Notes on a nanobody against a PRC-barrel domain

Target, a PRC-barrel domain-containing protein from Eubacteriales: MTRFSRLRQKEVVNIMDGARLGVVCDLVIDESCGKICAIVVPGQLRFSVFFKGERDTVIPWQNIRKIGEDVVLVEADIGGIPNYRD
Binder, the starting nanobody: QVQLVESGGGLVQAGGSLRLSCAASGSIFRILLMGWYRQAPGKQRELVAAIVGGSDLLYADSVKGRFTLSRDNAKNTVYLQMNSLKPEDTAVYYCNVASGNNYWGQGTQVTVSS

A model of the two together, with the target as the first chain:
């Protein structure tokens, strides 16, 4: 059990490569049932964040591997293959 | 800039043990994750064990109970004690430090013979 205020203090780290993605800033909620569908991490103004549409990175809840005391580990498939070019 | 020095790999018989170490030096701002990944030939790199944030330990299911990760915070060093080794543990083991940037070691070969 955790409060959103505590969740917002945690760094999000991609387990696939150890990359820091940022800090949780928002949630995506299915308002018809109150279910949390995703966490939102603020993006930087880069072309790779731009390809994810908006400024923010949306990580589906099912991709969260572990919520720790000060880090949230996620499985983020950045390009499907280990390819950080561009 | 961060430099990673790995040691402790080698050849061992099944059921044996090895201890890996990884020392991080340089301008380390804030360690978000420090631990070990491995990659067997023809397979994707996978997380083995890591210290996440200040104190959270994470192990791959395949190594739980056999591998123990520990840390010396004064030296920014992590150790991976690998017990009851199996041939499927054969891989190149890479140290990783996530802080502001993501740093990888050169890798150390672990080979477990049956």
């Amino acid at each position: 059990m955790t409060r959103f205020s505590r969740l917002r203090q945690k760094e999000v780290v991609n387990i696939m490569d150890g990359a820091r993605l940022g800090v949780v800033c928002d949630l995506v909620i299915d308002e018809s049932c109150g279910k949390i569908c995703a966490i939102v991490v603020p993006g930087q103004l880069r072309f790779s964040v731009f390809f994810k549409g908006e400024r923010d990175t949306v990580i589906p809840w099912q991709n969260i591997r572990k919520i720790g005391e000060d880090v949230v580990l996620v499985e983020a498939d950045i390009g499907g293959i280990p390819n950080y070019r561009d | 800039q961060v430099q990673l020095v790995e040691s402790g790999g080698g050849l061992v018989q099944a059921g044996g043990s090895l201890r890996l170490s990884c020392a991080a030096s340089g301008s380390i701002f804030r360690i978000l994750l420090m631990g070990w990944y491995r990659q067997a030939p023809g397979k994707q790199r996978e997380l083995v064990a890591a210290i996440v944030g200040g104190s959270d330990l994470l192990y791959a299911d395949s190594v739980k109970g056999r591998f123990t990760l520990s840390r010396d915070n004064a030296k920014n060093t992590v150790y991976l004690q690998m017990n009851s080794l199996k041939p499927e543990d054969t891989a190149v083991y890479y140290c990783n430090v996530a802080s502001g940037n993501n740093y990888w070691g050169q890798g150390t070969q672990v080979t477990v013979s049956s």

PRC-barrel domains are small beta-barrel folds found in a range of bacterial and archaeal proteins. Numbers run sequentially along each chain as shown, so binder numbers do not follow an antibody numbering scheme. No binding has been measured here: structures and outcomes alike are computed.

The site on the target combines strands and loops. The strands supply Glu11, Val13, Gly18, Ala19, Arg20, Arg65, Lys66, Val71 and Leu73; the loops supply Ile15, Met16, Asp17, Gly68, Glu69 and Asp70. It is therefore a mixed surface, with a greasy patch around Val13, Ile15, Val71 and Leu73, bordered by acidic and basic side chains.

In the starting model, binder Arg30 in CDR1 forms a salt bridge with target Glu11, and Leu32 lies against Glu11, Val13 and Arg20. In CDR2, Val52 covers Val71 and Leu73, Asp56 sits against Lys66, and Leu58 meets Ile15. Framework residues Tyr37 and Leu47 also reach Ile15, the former by hydrogen bonding to its backbone. In CDR3, the Asn102 side chain hydrogen-bonds to the backbone of Asp17, and the neighboring Trp104 rests on the same residue. This design is the baseline for the first mutant.

1. The mutant carries Leu33Ser, in CDR1. The substitution is predicted to impair binding, so the baseline stands. In the baseline, Leu33 makes only light contact with target Val13 and Leu73. The serine is not placed reliably in the model, so its own contacts cannot be read. A likely reason for the loss is that a small polar side chain suits this greasy patch less well than leucine does.

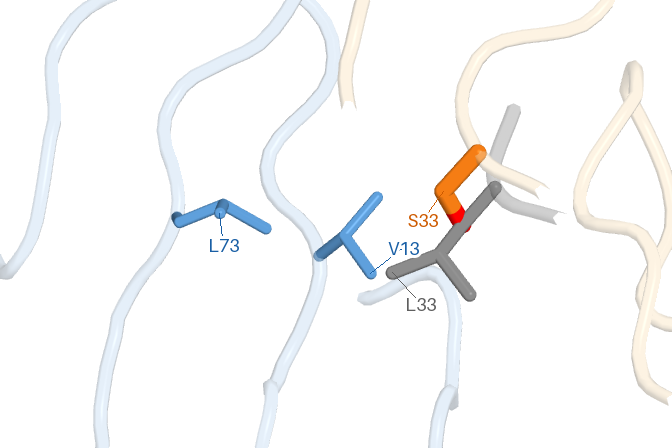
Close-up of Leu33Ser with target residues Val13 and Leu73; the old side chain is gray, the new one orange and the target blue. Only one of the repeated predictions is pictured each time, with dashes for its possible hydrogen bonds; the text follows the consensus of the predictions, so the two can differ.

2. The mutant carries Leu57Val, in CDR2. Predicted affinity is essentially unchanged, and the baseline is kept. Leu57 merely grazes target Lys66, and the shorter valine has no lasting contact with the target. Elsewhere, Tyr37 now lies against Ile15. Since the original side chain contributes so little contact, trimming it probably costs little.

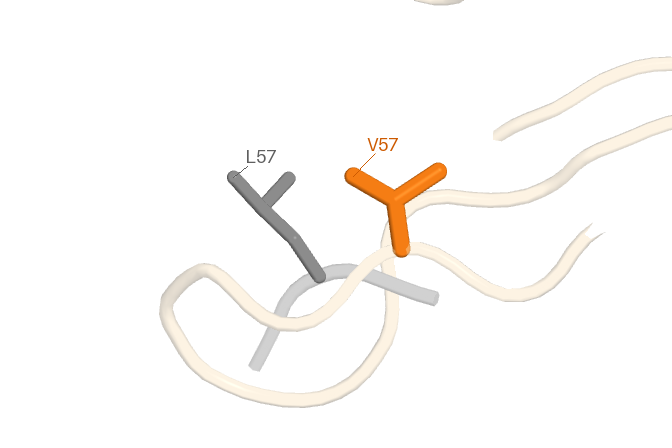
Close-up of Leu57Val; no target residue is close enough to be drawn.

3. The mutant carries Asp56Glu, in CDR2. No clear change in binding is predicted, and the baseline remains. Both the aspartate and the longer glutamate sit against target Lys66. The substitution keeps the negative charge beside a positively charged lysine, which may be why the extra length makes no evident difference.

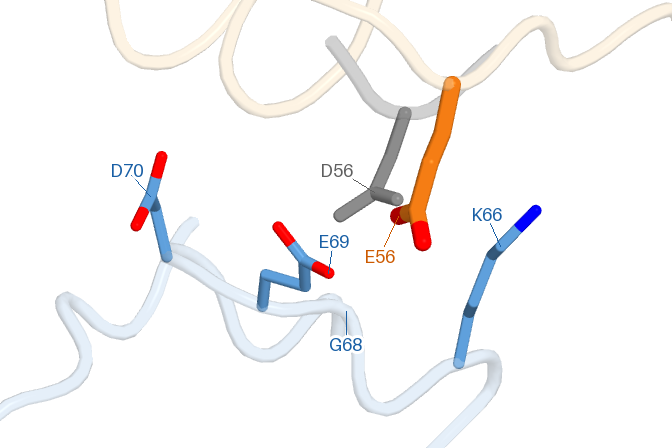
Close-up of Asp56Glu with target residues Lys66, Gly68, Glu69 and Asp70.

4. The mutant carries Asn102Gln, in CDR3. Predicted affinity stays about level, and the design is not carried forward. The asparagine side chain hydrogen-bonds to the backbone of target Asp17, whereas the glutamine has no dependable position in the model. Whether the longer amide keeps that bond is therefore unknown, and the contacts do not settle why the outcome is flat.

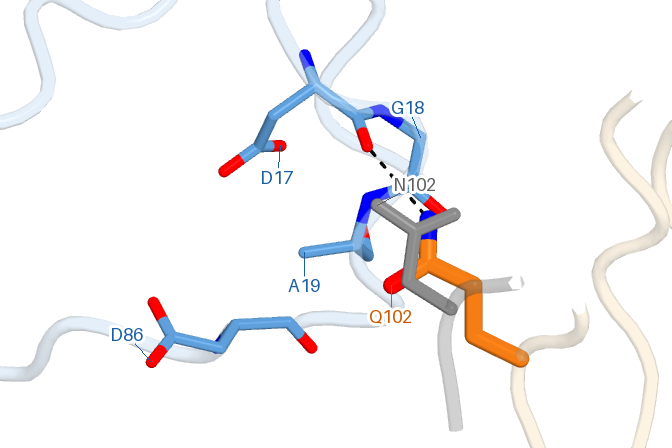
Close-up of Asn102Gln with target residues Asp17, Gly18, Ala19 and Asp86.

5. The mutant carries Tyr59Ala, near the end of CDR2. The substitution is expected to leave affinity about where it was, and the baseline stays in place. Tyr59 has no persistent contact with the target to begin with, and the alanine's placement is uncertain. Removing a large aromatic side chain probably matters little here because it is not engaged with the target.

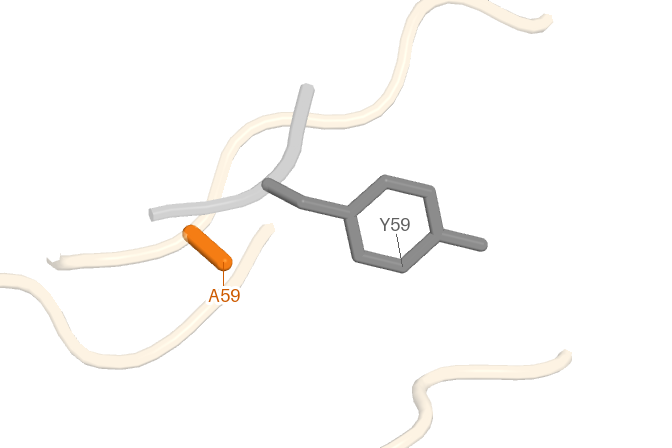
Close-up of Tyr59Ala; no target residue is close enough to be drawn.

6. The mutant carries two CDR2 substitutions, Gly53Ser and Asp56Glu. Together they produce no clear predicted gain or loss, so the baseline holds. Gly53 only brushes target Val71; the serine lies against Asp70 and its side chain hydrogen-bonds to that residue's backbone. Glu56 stays against Lys66, as Asp56 does, and Tyr37 gains contact with Ile15. The additional contacts do not translate into better predicted binding, and the model does not show why.

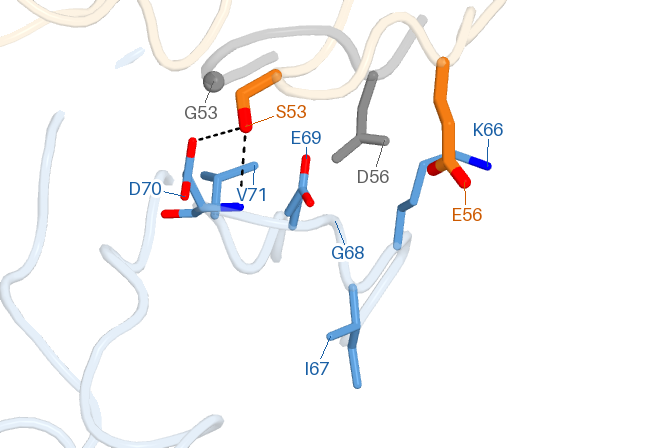
Close-up of Gly53Ser and Asp56Glu with target residues Lys66, Ile67, Gly68, Glu69, Asp70 and Val71.

7. The mutant carries Val52Phe, in CDR2. It is predicted to improve binding and becomes the new baseline. Val52 already covers target Val71 and Leu73; the phenylalanine keeps both contacts and extends to Lys66. Tyr37 also comes to lie against Ile15. The probable benefit is size: a larger, flat hydrophobic side chain can cover more of this greasy patch than valine can.

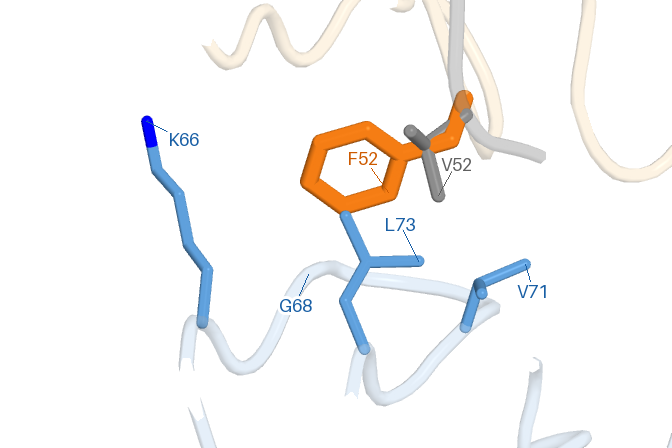
Close-up of Val52Phe with target residues Lys66, Gly68, Val71 and Leu73.

8. The mutant carries Tyr59Leu, in CDR2. Against the Phe52 baseline, predicted affinity is about the same, and the substitution is not kept. Tyr59 touches target Arg65 only lightly, and the leucine has no stable contact there. Asp56 gains contact with Gly68. As with alanine at this position, the likely explanation is that the side chain has little to lose.

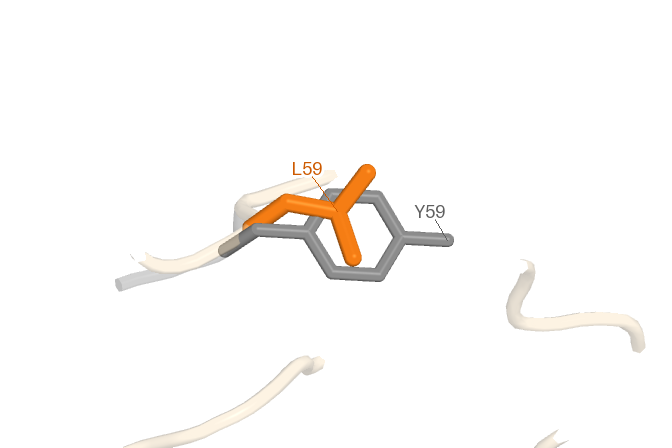
Close-up of Tyr59Leu; no target residue is close enough to be drawn.

9. The mutant carries Arg30Lys, in CDR1. Predicted binding does not shift noticeably, and the baseline remains Arg30. The arginine forms a salt bridge with target Glu11, but the lysine shows no lasting contact in the model. Lysine is still positively charged, so a looser attraction to the acidic Glu11 may persist and help to offset the lost salt bridge.

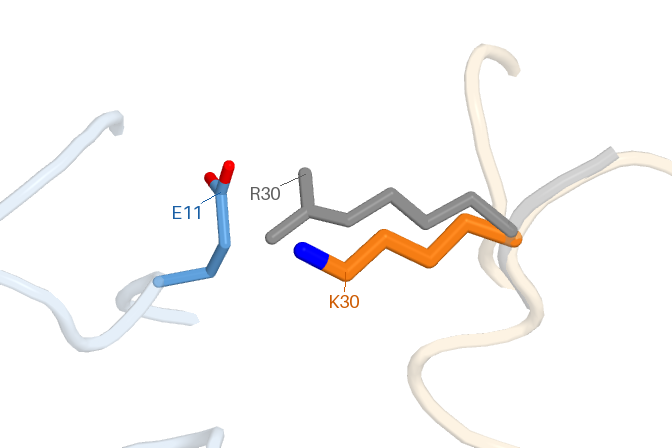
Close-up of Arg30Lys with target residue Glu11.

10. The mutant carries Leu57Ile, in CDR2. The predicted effect is neutral, and the baseline is unchanged. In the current baseline, residue 57 makes a hydrogen bond to target Lys66 through its own backbone, and the isoleucine does the same. That bond does not depend directly on the side chain, and leucine and isoleucine are alike in size and greasiness, which plausibly accounts for the result.

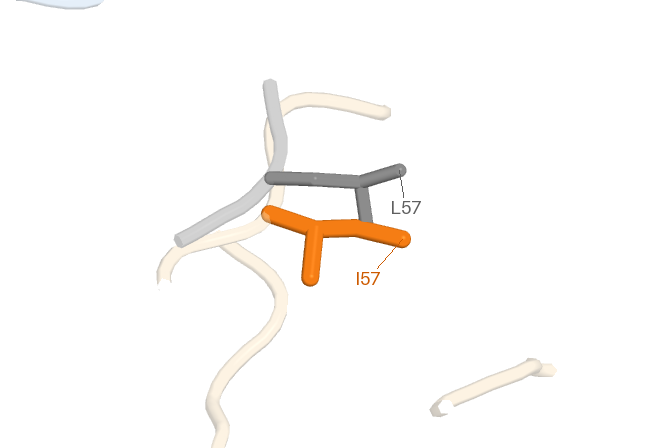
Close-up of Leu57Ile; no target residue is close enough to be drawn.

11. The mutant carries Tyr59Asp, in CDR2. Affinity is expected to stay near the baseline, which is retained. The tyrosine and the aspartate each make only slight contact with target Arg65. Opposite charges might be expected to help, but the model shows no salt bridge, so the new charge probably adds little.

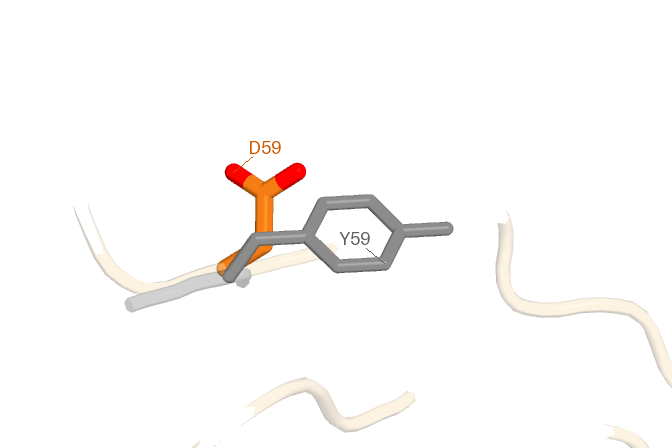
Close-up of Tyr59Asp; no target residue is close enough to be drawn.

12. The mutant carries Leu57Arg, in CDR2. Predicted affinity again holds about level, and the baseline is kept. The backbone hydrogen bond from residue 57 to target Lys66 is lost, leaving the arginine in slight contact with that lysine. Asp56 also loses its hydrogen bond to the backbone of Glu69, and Leu58 its contact with Leu73. Placing one positive charge near another offers no obvious benefit, yet the contacts do not explain why these losses carry no predicted penalty.

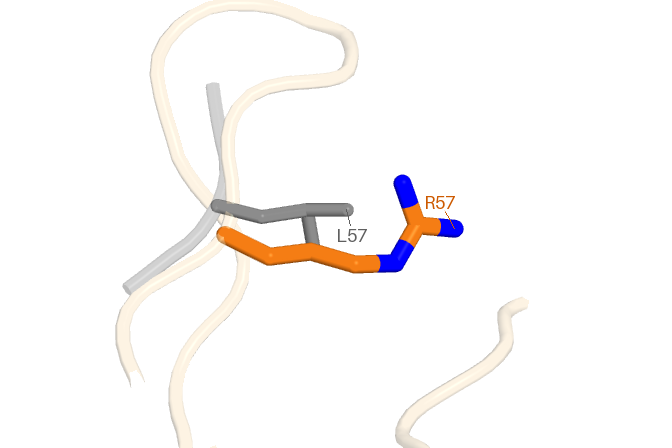
Close-up of Leu57Arg; no target residue is close enough to be drawn.

13. The mutant carries Ala98Thr, in CDR3. A predicted gain follows, and the design becomes the baseline. Ala98 has only a glancing contact with target Gly18. The threonine lies against Val13, and its side chain hydrogen-bonds to the backbone of Gly18. Threonine is small but has both a methyl and a hydroxyl group, so it can plausibly serve a greasy neighbor and a polar backbone at once.

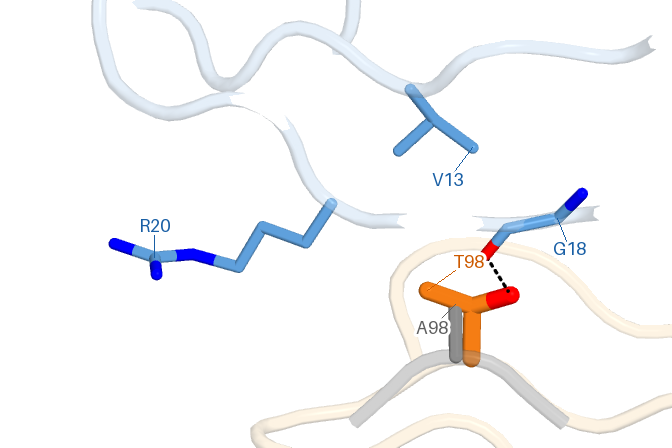
Close-up of Ala98Thr with target residues Val13, Gly18 and Arg20.

14. The mutant carries Gly53Tyr, in CDR2. Predicted affinity falls, and Gly53 stays in the baseline. The glycine lightly touches target Val71, while the tyrosine lies against Glu69 and Asp70. More contact does not bring better predicted binding here. One possible reason is that a bulky aromatic ring is a poor match for two acidic residues; the much smaller serine, tried earlier alongside Asp56Glu, was neutral.

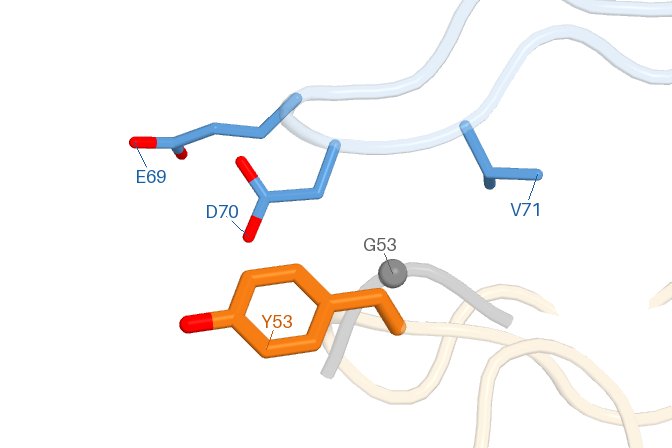
Close-up of Gly53Tyr with target residues Glu69, Asp70 and Val71.

15. The mutant carries Asn96Glu, at the start of CDR3. The substitution is predicted to improve binding and is carried forward into the baseline. Both the asparagine and the glutamate touch target Asp17 and Gly18 only lightly. The contacts do not explain the gain; indeed, a negative charge near Asp17 would not be an obvious choice on charge alone.

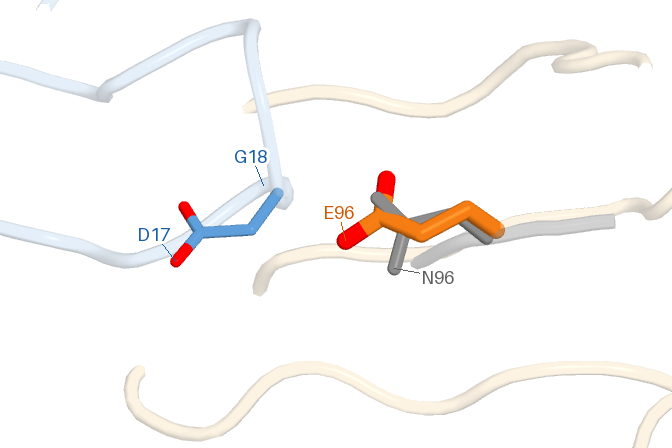
Close-up of Asn96Glu with target residues Asp17 and Gly18.

16. The mutant carries Phe52Val, in CDR2, returning this position to its starting residue. It is expected to reduce affinity, so Phe52 remains in the baseline. The phenylalanine covers target Lys66, Gly68, Val71 and Leu73; the valine keeps all but Gly68. Nearby, Asp56 loses its hydrogen bond to the Glu69 backbone, Leu57 its backbone bond to Lys66, and Leu58 its contact with Ile15. New contacts appear too: Asp56 with Lys66, Thr98 with Arg20, and a backbone hydrogen bond from Gly100 to Arg20. The smaller hydrophobic surface of valine probably contributes to the loss.

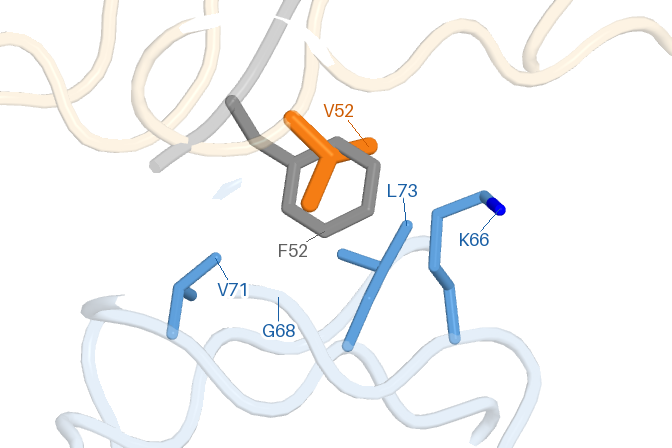
Close-up of Phe52Val with target residues Lys66, Gly68, Val71 and Leu73.

17. The mutant carries two substitutions, Gly54Arg in CDR2 and Asn102Met in CDR3. The pair is predicted to improve binding and becomes the baseline. Gly54 has no stable target contact, whereas Arg54 makes a hydrogen bond to Asp70 through its backbone. Asn102 hydrogen-bonds to the backbone of Asp17 and lies against Gly18; Met102 gives up that bond but covers Asp17, Gly18 and Ala19. Asp56 also gains Gly68, while Tyr37 loses a hydrogen bond to the Gly18 backbone, Leu58 loses Ile15 and Trp104 loses Asp17. Methionine's greater hydrophobic reach may help, but the two substitutions were not separated, so neither can be given the credit.

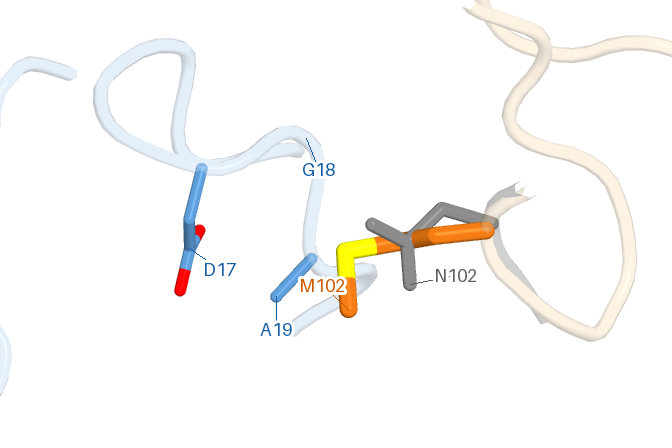
Close-up of Asn102Met with target residues Asp17, Gly18 and Ala19.

The best design overall is this last baseline, which combines Val52Phe, Gly54Arg, Asn96Glu, Ala98Thr and Asn102Met. Its predicted binding is far better than that of the starting nanobody, although its modelled interface is only moderately confident.

Final binder: QVQLVESGGGLVQAGGSLRLSCAASGSIFRILLMGWYRQAPGKQRELVAAIFGRSDLLYADSVKGRFTLSRDNAKNTVYLQMNSLKPEDTAVYYCEVTSGNMYWGQGTQVTVSS

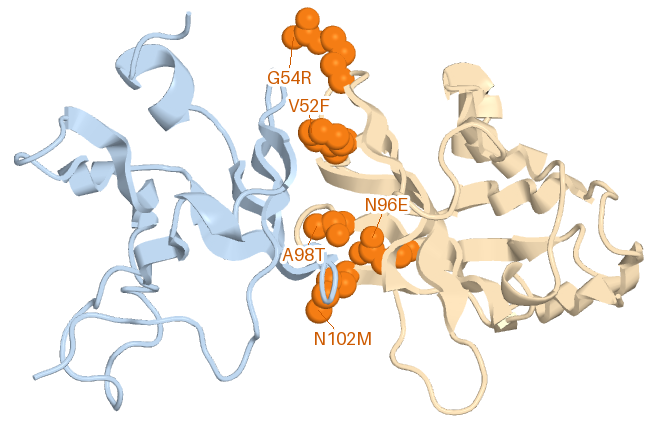
The whole final complex, with the target pale blue, the binder pale orange and the side chains that differ from the start shown as orange spheres.

What this target wants from a binder, as far as the predictions go, is a greasy center with well-placed polar contacts around it. Position 52 is the clearest case: phenylalanine is favored over valine in both directions of exchange, where it covers Val71 and Leu73 and reaches Lys66. Position 33 favors leucine over the small, polar serine. Position 98 favors threonine, which joins contact with Val13 to a hydrogen bond with the Gly18 backbone.

Other positions are more forgiving. Position 30 accepts arginine or lysine opposite Glu11, so positive charge seems to suit it, although no uncharged residue was tried. Position 56 accepts aspartate or glutamate near Lys66. Positions 57 and 59 tolerate quite different side chains without a clear predicted change, which makes them weak places to look for affinity.

Some lessons keep their doubts. Glutamate is favored over asparagine at position 96, for reasons the contacts do not reveal. Methionine at 102 and arginine at 54 are favored only as a pair, while glutamine at 102 was neutral on the starting design. The predictions advise against tyrosine at position 53, beside Glu69 and Asp70, against shrinking the side chain at 52, and against serine at 33. They also caution against counting contacts as if each were a gain: Tyr53 adds contacts and is predicted to bind less well, while Lys30 loses a salt bridge with no clear predicted cost.